The target was a nuclear transport factor 2 family protein from Rhodobacterales.

Target sequence: MRDRVEEFLVRLSERFTEGDVDGIMDCLAMPTAVYFGADMIMLSTREEVAQLTAAYMGELEANGMTKGPLSLRELTVSEGGKITAVATARMADAEGTAVVLSRTKYFLREEDGCLKVELTEHSQVALEEDLIHAPLANLAI

Starting minibinder sequence: KISRKERERLRRRFRSRVERILRREYGDSELADEIVESLFDEADEGEFENVSEYYSFVFFKLIVVLYRLRNR

Co-folded model of the target and the binder:
């Protein structure tokens, strides 16, 4: 299960970084919910997925950041067979310096033998101890 | 928790950045000004343990705002 989930999330992260909206759609249980802190966005269409992907990637690009490889941190199967995964990715500037650690919680289900994301929860984009020197400080520029 | 003084410094620094992004997308408009004011008024009411939490709030809120404006 762990290897399967990690491969799925790595593939999703790559499609997201590449702007492969159709490939992203294949990974989602539509409608799917995305939380940015306390704010929730419900995605029901390809166009909505494309728009949110563009907003997120546009913000990264405006700050000179690229999202690095995904690392699976936690995996839990809850009651009813729901899968919960916590993953991190380093976001780094053009020199490849790791400066921000993003943290995302994914709620997955199986649908006809395929993994699908039904809910995504973004919680943090910066390391607590490196606040002033992070390229998030560069992002503020 | 971030001190009141540090919060004021963060507000000024990140406000300038957010204004720049919104003006690029929507020009010098009353809507852009209202969005900036609302975002940072909400940030002022928040409680943040550190700069990273403050930044995450602003970063995520801006993504949400940009998404919602494109879908109006």
């Amino acid at each position: 299960m762990r290897d399967r989930v990690e491969e799925f999330l790595v593939r999703l992260s790559e499609r997201f970084t590449e702007g492969d909206v159709d490939g992203i759609m294949d990974c989602l249980a539509m409608p799917t919910a995305v939380y940015f802190g306390a704010d929730m966005i419900m995605l029901s269409t390809r166009e909505e997925v494309a728009q949110l992907t563009a907003a997120y990637m546009g913000e990264l690009e405006a700050n000179g950041m690229t999202k690095g490889p995904l690392s699976l941190r936690e995996l839990t199967v809850s009651e009813g067979g729901k899968i919960t995964a916590v993953a991190t990715a380093r976001m780094a500037d053009a020199e490849g310096t790791a400066v921000v650690l993003s943290r995302t919680k994914y709620f997955l289900r199986e649908e006809d033998g395929c993994l699908k994301v039904e809910l995504t929860e973004h919680s943090q984009v910066a390391l607590e101890e490196d606040l002033i020197h992070a390229p998030l400080a560069n992002l503020a520029i | 928790k971030i001190s009141r003084k540090e919060r004021e410094r963060l507000r000024r620094r990140f406000r300038s950045r957010v204004e720049r992004i919104l003006r690029r997308e929507y020009g010098d408009s009353e809507l852009a000004d209202e969005i900036v004011e609302s975002l940072f008024d909400e940030a002022d009411e928040g409680e943040f343990e550190n700069v990273s939490e403050y930044y995450s709030f602003v970063f995520f809120k801006l993504i949400v705002v940009l998404y919602r404006l494109r879908n109006r």

All structures and outcomes here were predicted by computation, and none was tested experimentally.

In comparison to the starting design, the mutant carrying p.Val51Tyr, p.Leu62Asp and p.Tyr67Leu showed a large loss of predicted affinity. Binder Val51 had touched target Leu131, binder Leu62 had met target Glu59, and binder Tyr67 had covered the target's Ile41, Leu43, Glu48, Gln51 and Leu52. The mutant could not be placed reliably. An acid facing target Glu59 and the missing ring at binder position 67 were both plausible causes.

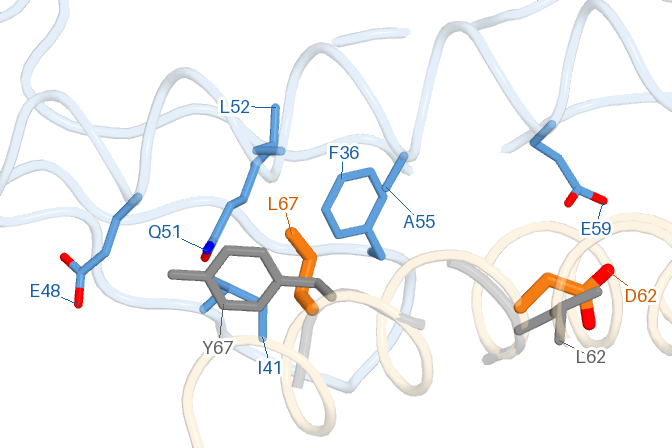
Changes p.Tyr67Leu and p.Leu62Asp, with old side chains gray, new ones orange, and target residues including Ile41, Leu52 and Glu59 blue. Dashes in these pictures mark polar contacts in a single prediction; the text goes by what most predictions agree on, which may be fewer bonds.

The binding prediction for p.Leu62Thr was a gain, and this mutant became the incumbent. Threonine still lay against target Glu59, where a small, neutral polar group may have suited the carboxylate better than leucine. Elsewhere, binder Arg13 and Arg24 formed salt bridges with target Glu129 and Glu61, and binder Ile21 reached target Ala62.

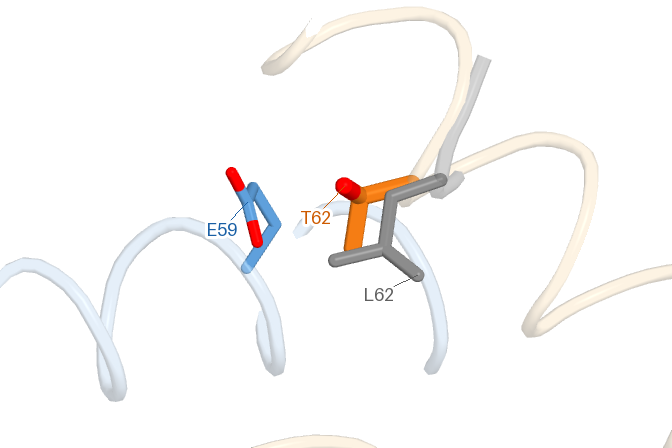
The change p.Leu62Thr beside target Glu59.

Together, p.Tyr55Val, p.Phe60Met, p.Val64Leu and p.Leu66Tyr greatly weakened modelled binding. Binder Tyr55 had hydrogen-bonded to target Asn63 and rested on Val100, Val125 and Leu127, whereas valine found no lasting partner. Binder Met60 kept target Phe36 but lost the stretch from His122 to Val125. The other changed positions kept their partners and the binder shifted, possibly for want of the two rings.

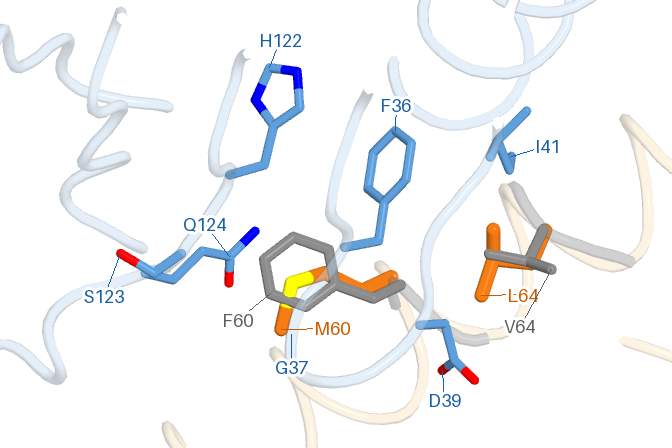
Changes p.Phe60Met and p.Val64Leu near target Phe36, Ile41 and His122.

Predicted affinity after p.Arg68Ile was essentially unchanged, and the incumbent stayed. The arginine had only grazed target Asp39 and Met40, so little was lost when isoleucine made no consistent contact.

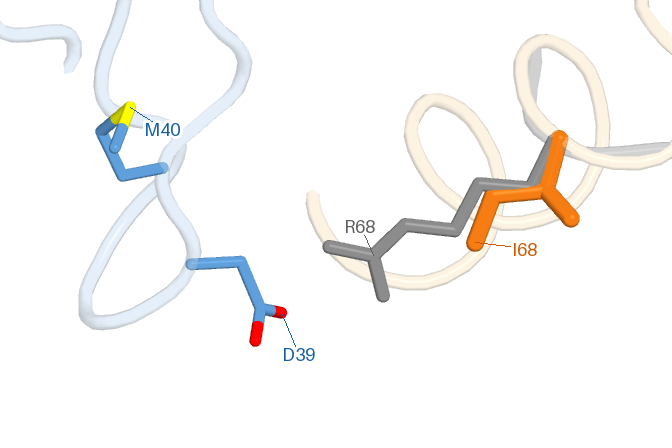
The change p.Arg68Ile with target Asp39 and Met40.

The combination of p.Arg20Lys, p.Tyr55Trp and p.Tyr67Asp was predicted to reduce affinity sharply and gave no dependable binding geometry. Binder Arg20 had been peripheral, but both tyrosines had been well engaged. Aspartate probably suited the target's hydrophobic Ile41, Leu43 and Leu52 and acidic Glu48 poorly, although the bulkier tryptophan could also have contributed.

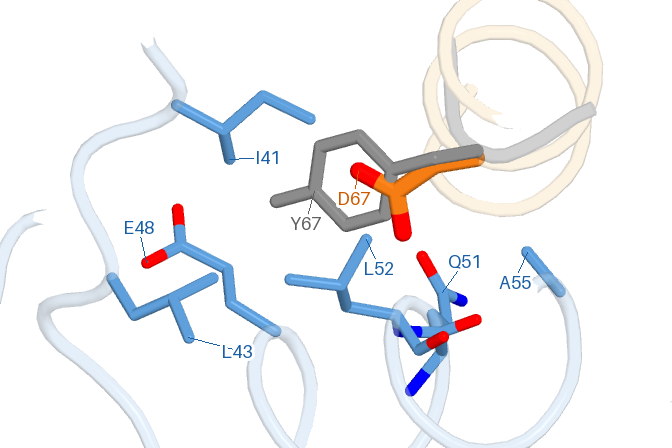
The change p.Tyr67Asp, overlaid on the earlier design's pose, with target Ile41, Glu48 and Leu52.

Compared with the incumbent, the binder carrying p.Ile21Ser, p.Glu30Ala and p.Phe60Leu showed about the same computed affinity and was not retained. Binder Leu60 held target Phe36, His122 and Ser123, suggesting that a smaller hydrophobe could serve there. Binder position 21 traded contact with target Ala62 for a hydrogen bond to Glu59, while position 30 stayed off the interface.

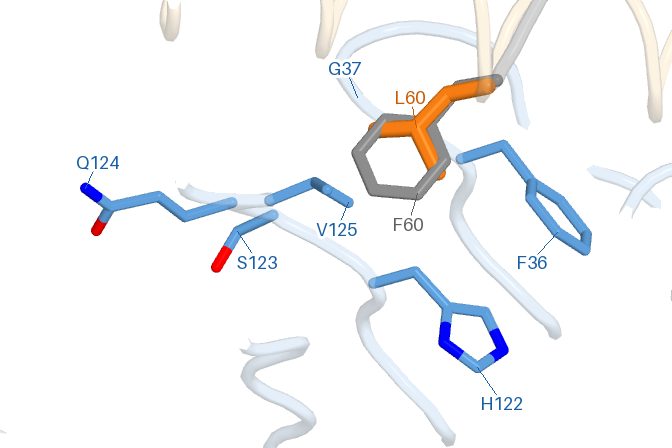
The change p.Phe60Leu with target Phe36, His122 and Ser123.

The prediction for p.Phe60Trp, p.Tyr67Phe and p.Arg70Ala was no appreciable difference in binding, so the incumbent stood. Binder Trp60 remained on target Phe36 and reached Tyr56, and binder Ala70 made a backbone hydrogen bond to target Gln51. Binder Phe67 kept all of the tyrosine's partners, which suggested that the ring mattered more than the hydroxyl.

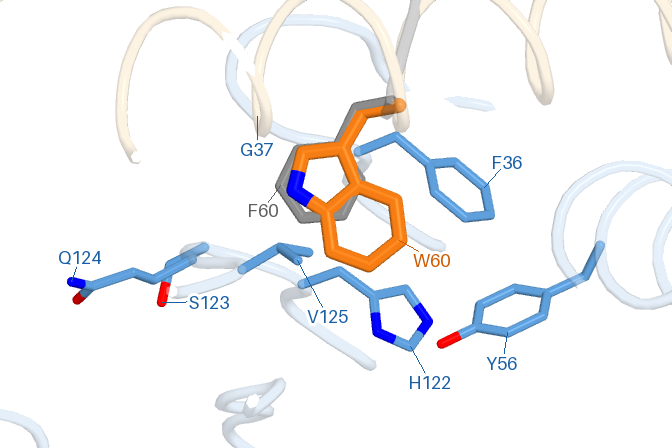
The change p.Phe60Trp among target Phe36, Tyr56, His122 and Val125.

The changes p.Arg24Tyr, p.Val51Thr, p.Tyr55His and p.Leu66Thr left modelled binding much as it was and were set aside. Binder His55 preserved the hydrogen bond to target Asn63 and contact with Val100, and binder Thr66 still met target Ala55. Salt bridges to target Glu61 and Glu129 disappeared, perhaps offset by binder Phe59 settling against target Met65 and Met91.

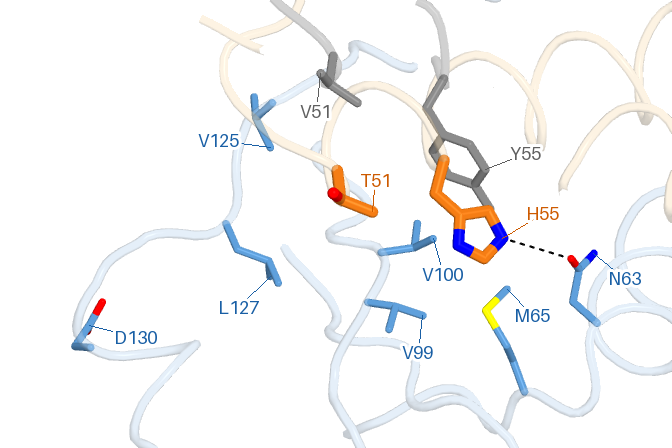
Changes p.Tyr55His and p.Val51Thr near target Asn63, Val100 and Leu127.

Expected affinity after p.Arg24Lys, p.Tyr55Leu and p.Val64Leu was reduced. Binder Leu55 touched only target Leu127 and could not hydrogen-bond to Asn63, while binder Lys24 did not sustain the bridge to target Glu61. Binder Leu64 kept the valine's neighbours, though a cost from its extra bulk could not be excluded.

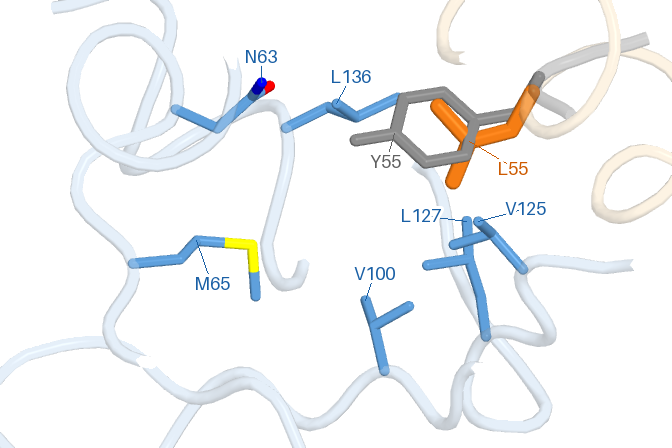
The change p.Tyr55Leu with target Asn63, Val100 and Leu127.

The mutant with p.Arg24Asn, p.Phe59Ile and p.Phe60Ala was predicted to bind far more weakly than the incumbent. Binder Phe59 had spanned target Tyr56, Glu59, Leu60 and Val125, of which isoleucine retained only Glu59, and binder Ala60 scarcely reached target Phe36. The bridge to target Glu61 also vanished and the binder moved. Shrinking both adjacent rings probably stripped away much of the hydrophobic interface.

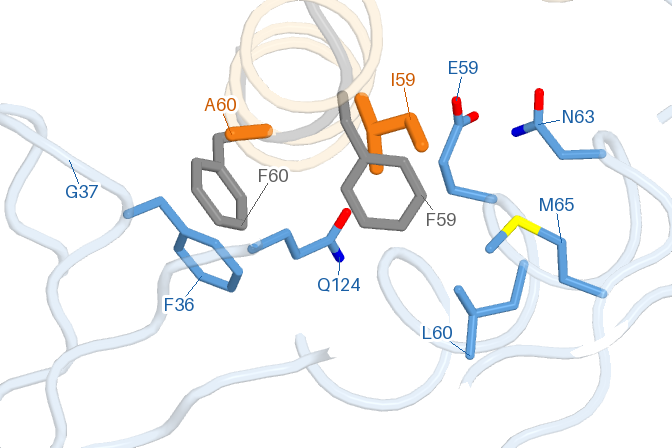
Changes p.Phe59Ile and p.Phe60Ala near target Phe36, Glu59 and Leu60.

Relative to the incumbent, the binder carrying p.Tyr55Phe, p.Ser56Phe and p.Ile63Val gained predicted affinity, and all three changes were carried forward. Binder Ser56 had hydrogen-bonded to the backbone of target Val125. With the binder repositioned, its replacement lay across target Met91, Val100, Leu101, Ser102 and Gln124. Binder Phe55 gave up its hydrogen bond but added target Met65, Met91 and Leu136, while binder Val63 kept the same partners. Burial of nonpolar surface apparently outweighed the polar bonds lost.

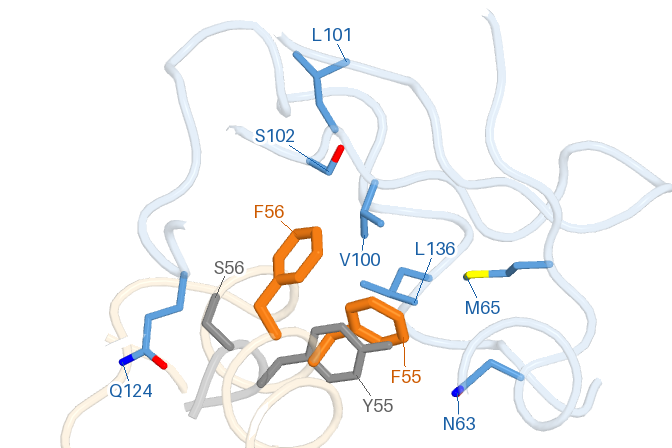
Changes p.Tyr55Phe and p.Ser56Phe with target Met65, Val100, Ser102 and Leu136.

The binding prediction for p.Ser52Glu, p.Phe56Thr and p.Tyr67Phe was a loss. Binder Thr56 retained only target Gln124, and binder Phe55 parted from target Met91. Since binder Phe67 kept its neighbours and Glu52 found target Leu127 and Leu136, the smaller, more polar residue at position 56 was the likeliest cause.

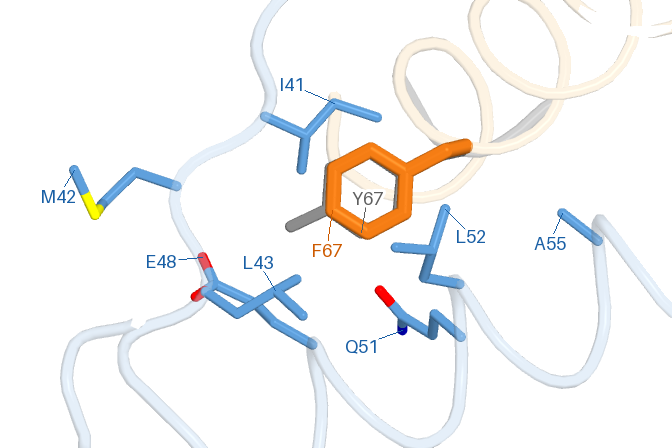
The change p.Tyr67Phe with target Ile41, Leu43, Gln51 and Leu52.

Introducing p.Arg17Lys, p.Phe60Leu, p.Arg70Met and p.Asn71Gln left computed binding about level, and the incumbent remained. Binder Leu60 again held target Phe36 and His122, and binder Met70 added target Ala55. The hydrogen bond from binder position 17 moved from the backbone of target Asn63 to that of Ala62, while binder Gln71 only skimmed the surface.

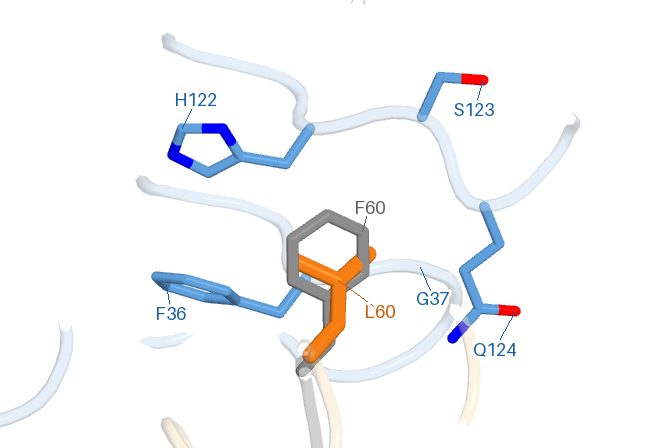
The change p.Phe60Leu beside target Phe36, His122 and Gln124.

Predicted affinity after p.Leu66Arg was about the same, and the change was not adopted. Leucine had hardly reached target Ala55, whereas arginine lay along Ala55, Gly58 and Glu59 and formed a salt bridge with that glutamate. The added contacts did not explain the flat result, though exposed ion pairs often repay little more than their desolvation cost.

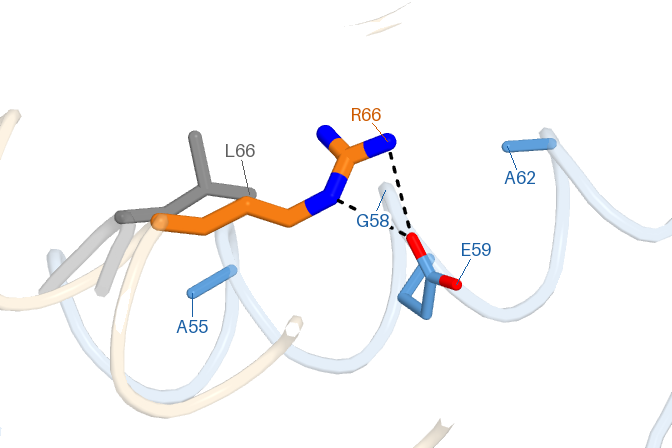
The change p.Leu66Arg with target Ala55, Gly58 and Glu59.

Against the incumbent, p.Arg9Val, p.Glu53Lys, p.Phe60Lys and p.Arg70Gln were predicted to reduce affinity. Binder Lys60 hydrogen-bonded to the backbone of target His122 but brought a charge beside Phe36, probably an unfavourable exchange. Binder position 9 also lost its bond to the backbone of target Ala137, and binder Gln70 retained little of the arginine's contact, so the cost may have been shared.

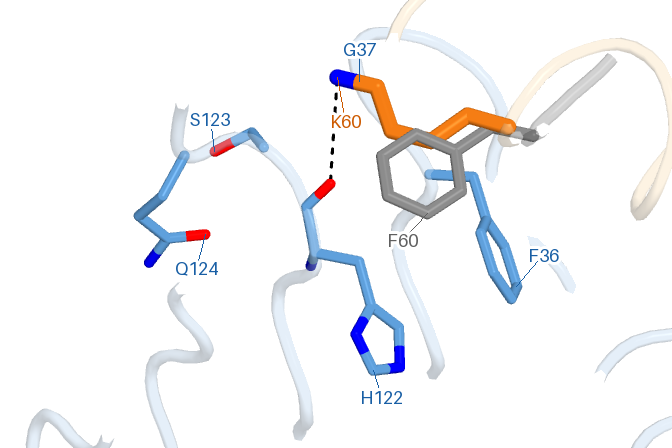
The change p.Phe60Lys near target Phe36 and His122.

The binder carrying p.Phe14Tyr, p.Phe56Tyr and p.Val64Trp showed a large loss of modelled affinity. Binder Tyr14 left target Leu139, binder Tyr56 lost target Leu101 and Gln124, and binder Glu42 approached the like-charged target Asp39. Binder Trp64 extended to target Val34 and Tyr35, but its bulk, or the new hydroxyls, may have disturbed the wider fit.

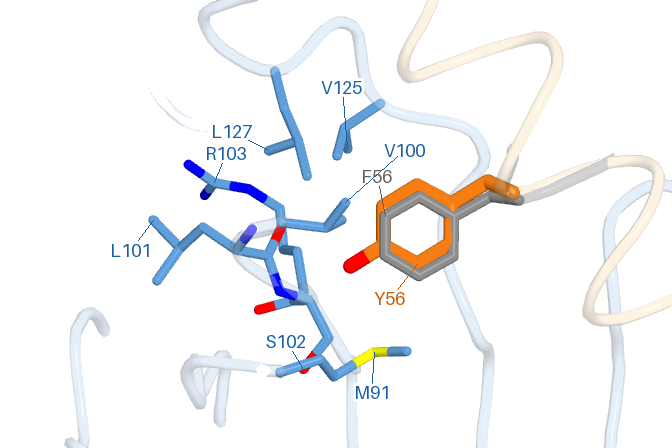
The change p.Phe56Tyr with target Met91, Val100 and Ser102.

For p.Arg20Lys, p.Glu53Asn and p.Phe56Ile, the prediction was little difference in binding, and the incumbent was kept. Unlike threonine, binder Ile56 maintained contact with target Met91 and Val100, suggesting a need for hydrophobic bulk more than for a ring. Binder Asn53 added a possibly compensating hydrogen bond to the backbone of target Ala126, while binder Lys20 stayed clear.

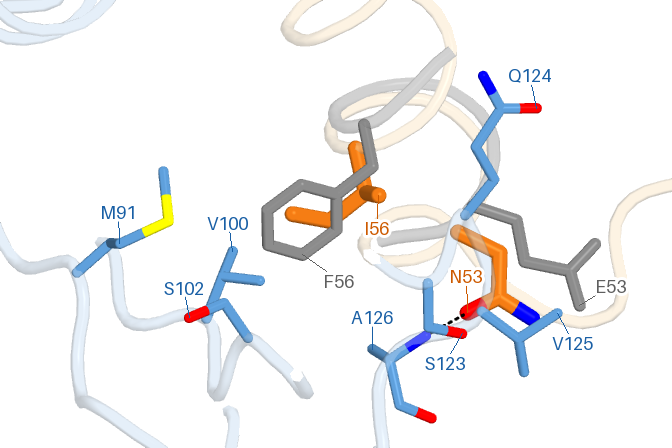
Changes p.Phe56Ile and p.Glu53Asn near target Met91, Val100 and Ala126.

Together, p.Ile35Leu, p.Asn50Ser, p.Leu66Arg and p.Arg70Met strengthened predicted binding, giving a new incumbent. Binder Arg66 paired with target Glu59 and hydrogen-bonded to the backbone of Gly58, while binder Met70 covered target Gln51, Ala54 and now Ala55. Binder Arg17 also gained a bridge to target Glu59. Binder Leu35 and Ser50 made no persistent target contact, but indirect effects remained possible. Because p.Leu66Arg alone had been neutral, the gain seemed to need at least one of its companions.

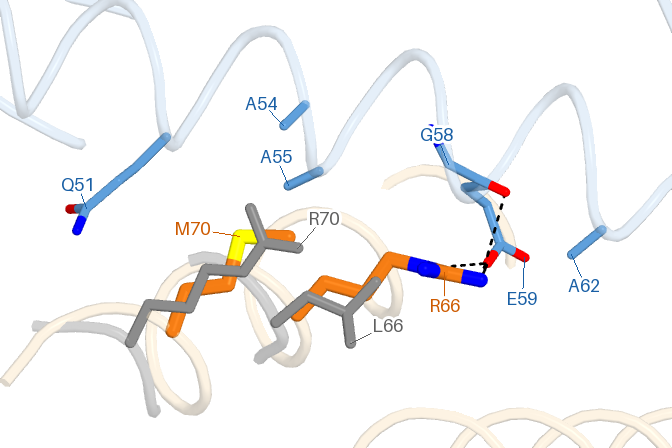
Changes p.Leu66Arg and p.Arg70Met along target Gln51, Ala55, Gly58 and Glu59.

Computed affinity after p.Ser52Glu was essentially unchanged, and the incumbent held. Serine had only brushed target Val100 and Leu136, whereas glutamate rested on both and hydrogen-bonded to target His133. Binder Phe14 meanwhile lost target Ala140, which may have offset any benefit.

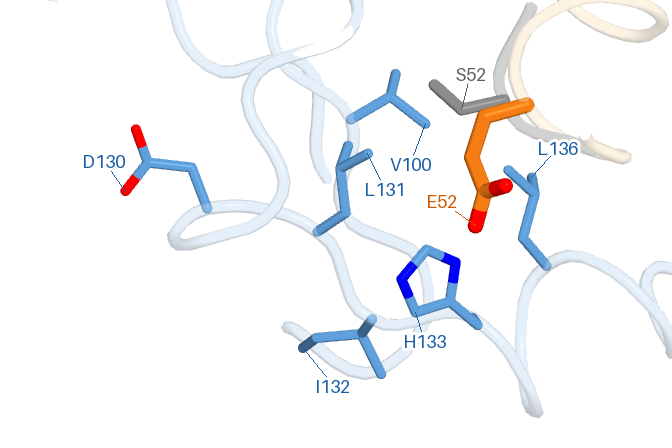
The change p.Ser52Glu with target Val100, His133 and Leu136.

The best design overall combined p.Ile35Leu, p.Asn50Ser, p.Tyr55Phe, p.Ser56Phe, p.Leu62Thr, p.Ile63Val, p.Leu66Arg and p.Arg70Met. It had a confidently modelled interface and was predicted to bind far better than the starting design.

Final sequence: KISRKERERLRRRFRSRVERILRREYGDSELADELVESLFDEADEGEFESVSEYFFFVFFKTVVVRYRLMNR

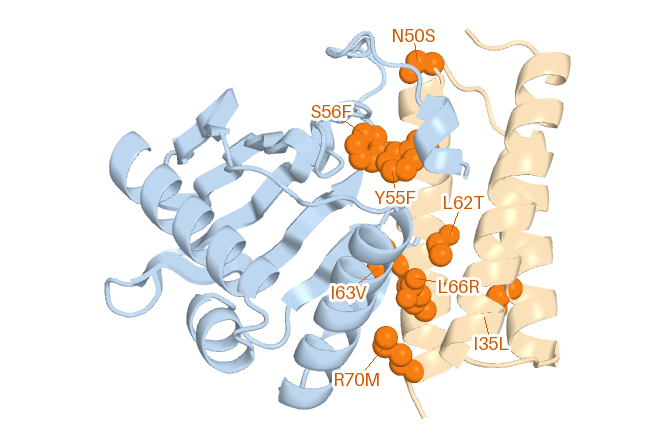
The whole final complex, with the target pale blue, the binder pale orange and side chains differing from the start as orange spheres.

The predictions favoured a binder whose third helix presented a broad hydrophobic face. Phenylalanines at 55 and 56 covered the target around Met91 and Val100, with isoleucine tolerated at 56. Binder Phe59 lay on target Tyr56 and Leu60. Binder position 60 called for a sizeable hydrophobe against target Phe36, whether phenylalanine, leucine or tryptophan, with compact valines fitting at 63 and 64. Tyrosine or phenylalanine at 67 suited target Ile41 and Leu52. Around target Glu59, the favoured arrangement was binder Thr62 with Arg17 and Arg66, and Met70 lay farther along the same target helix.

The predictions disfavoured mutants with aspartate at binder position 62 or 67, lysine or alanine at 60, isoleucine at 59, threonine or tyrosine at 56, aliphatic residues or tryptophan at 55, or larger residues at 64. Each of these came with other changes, so the warnings remained inferences about individual side chains.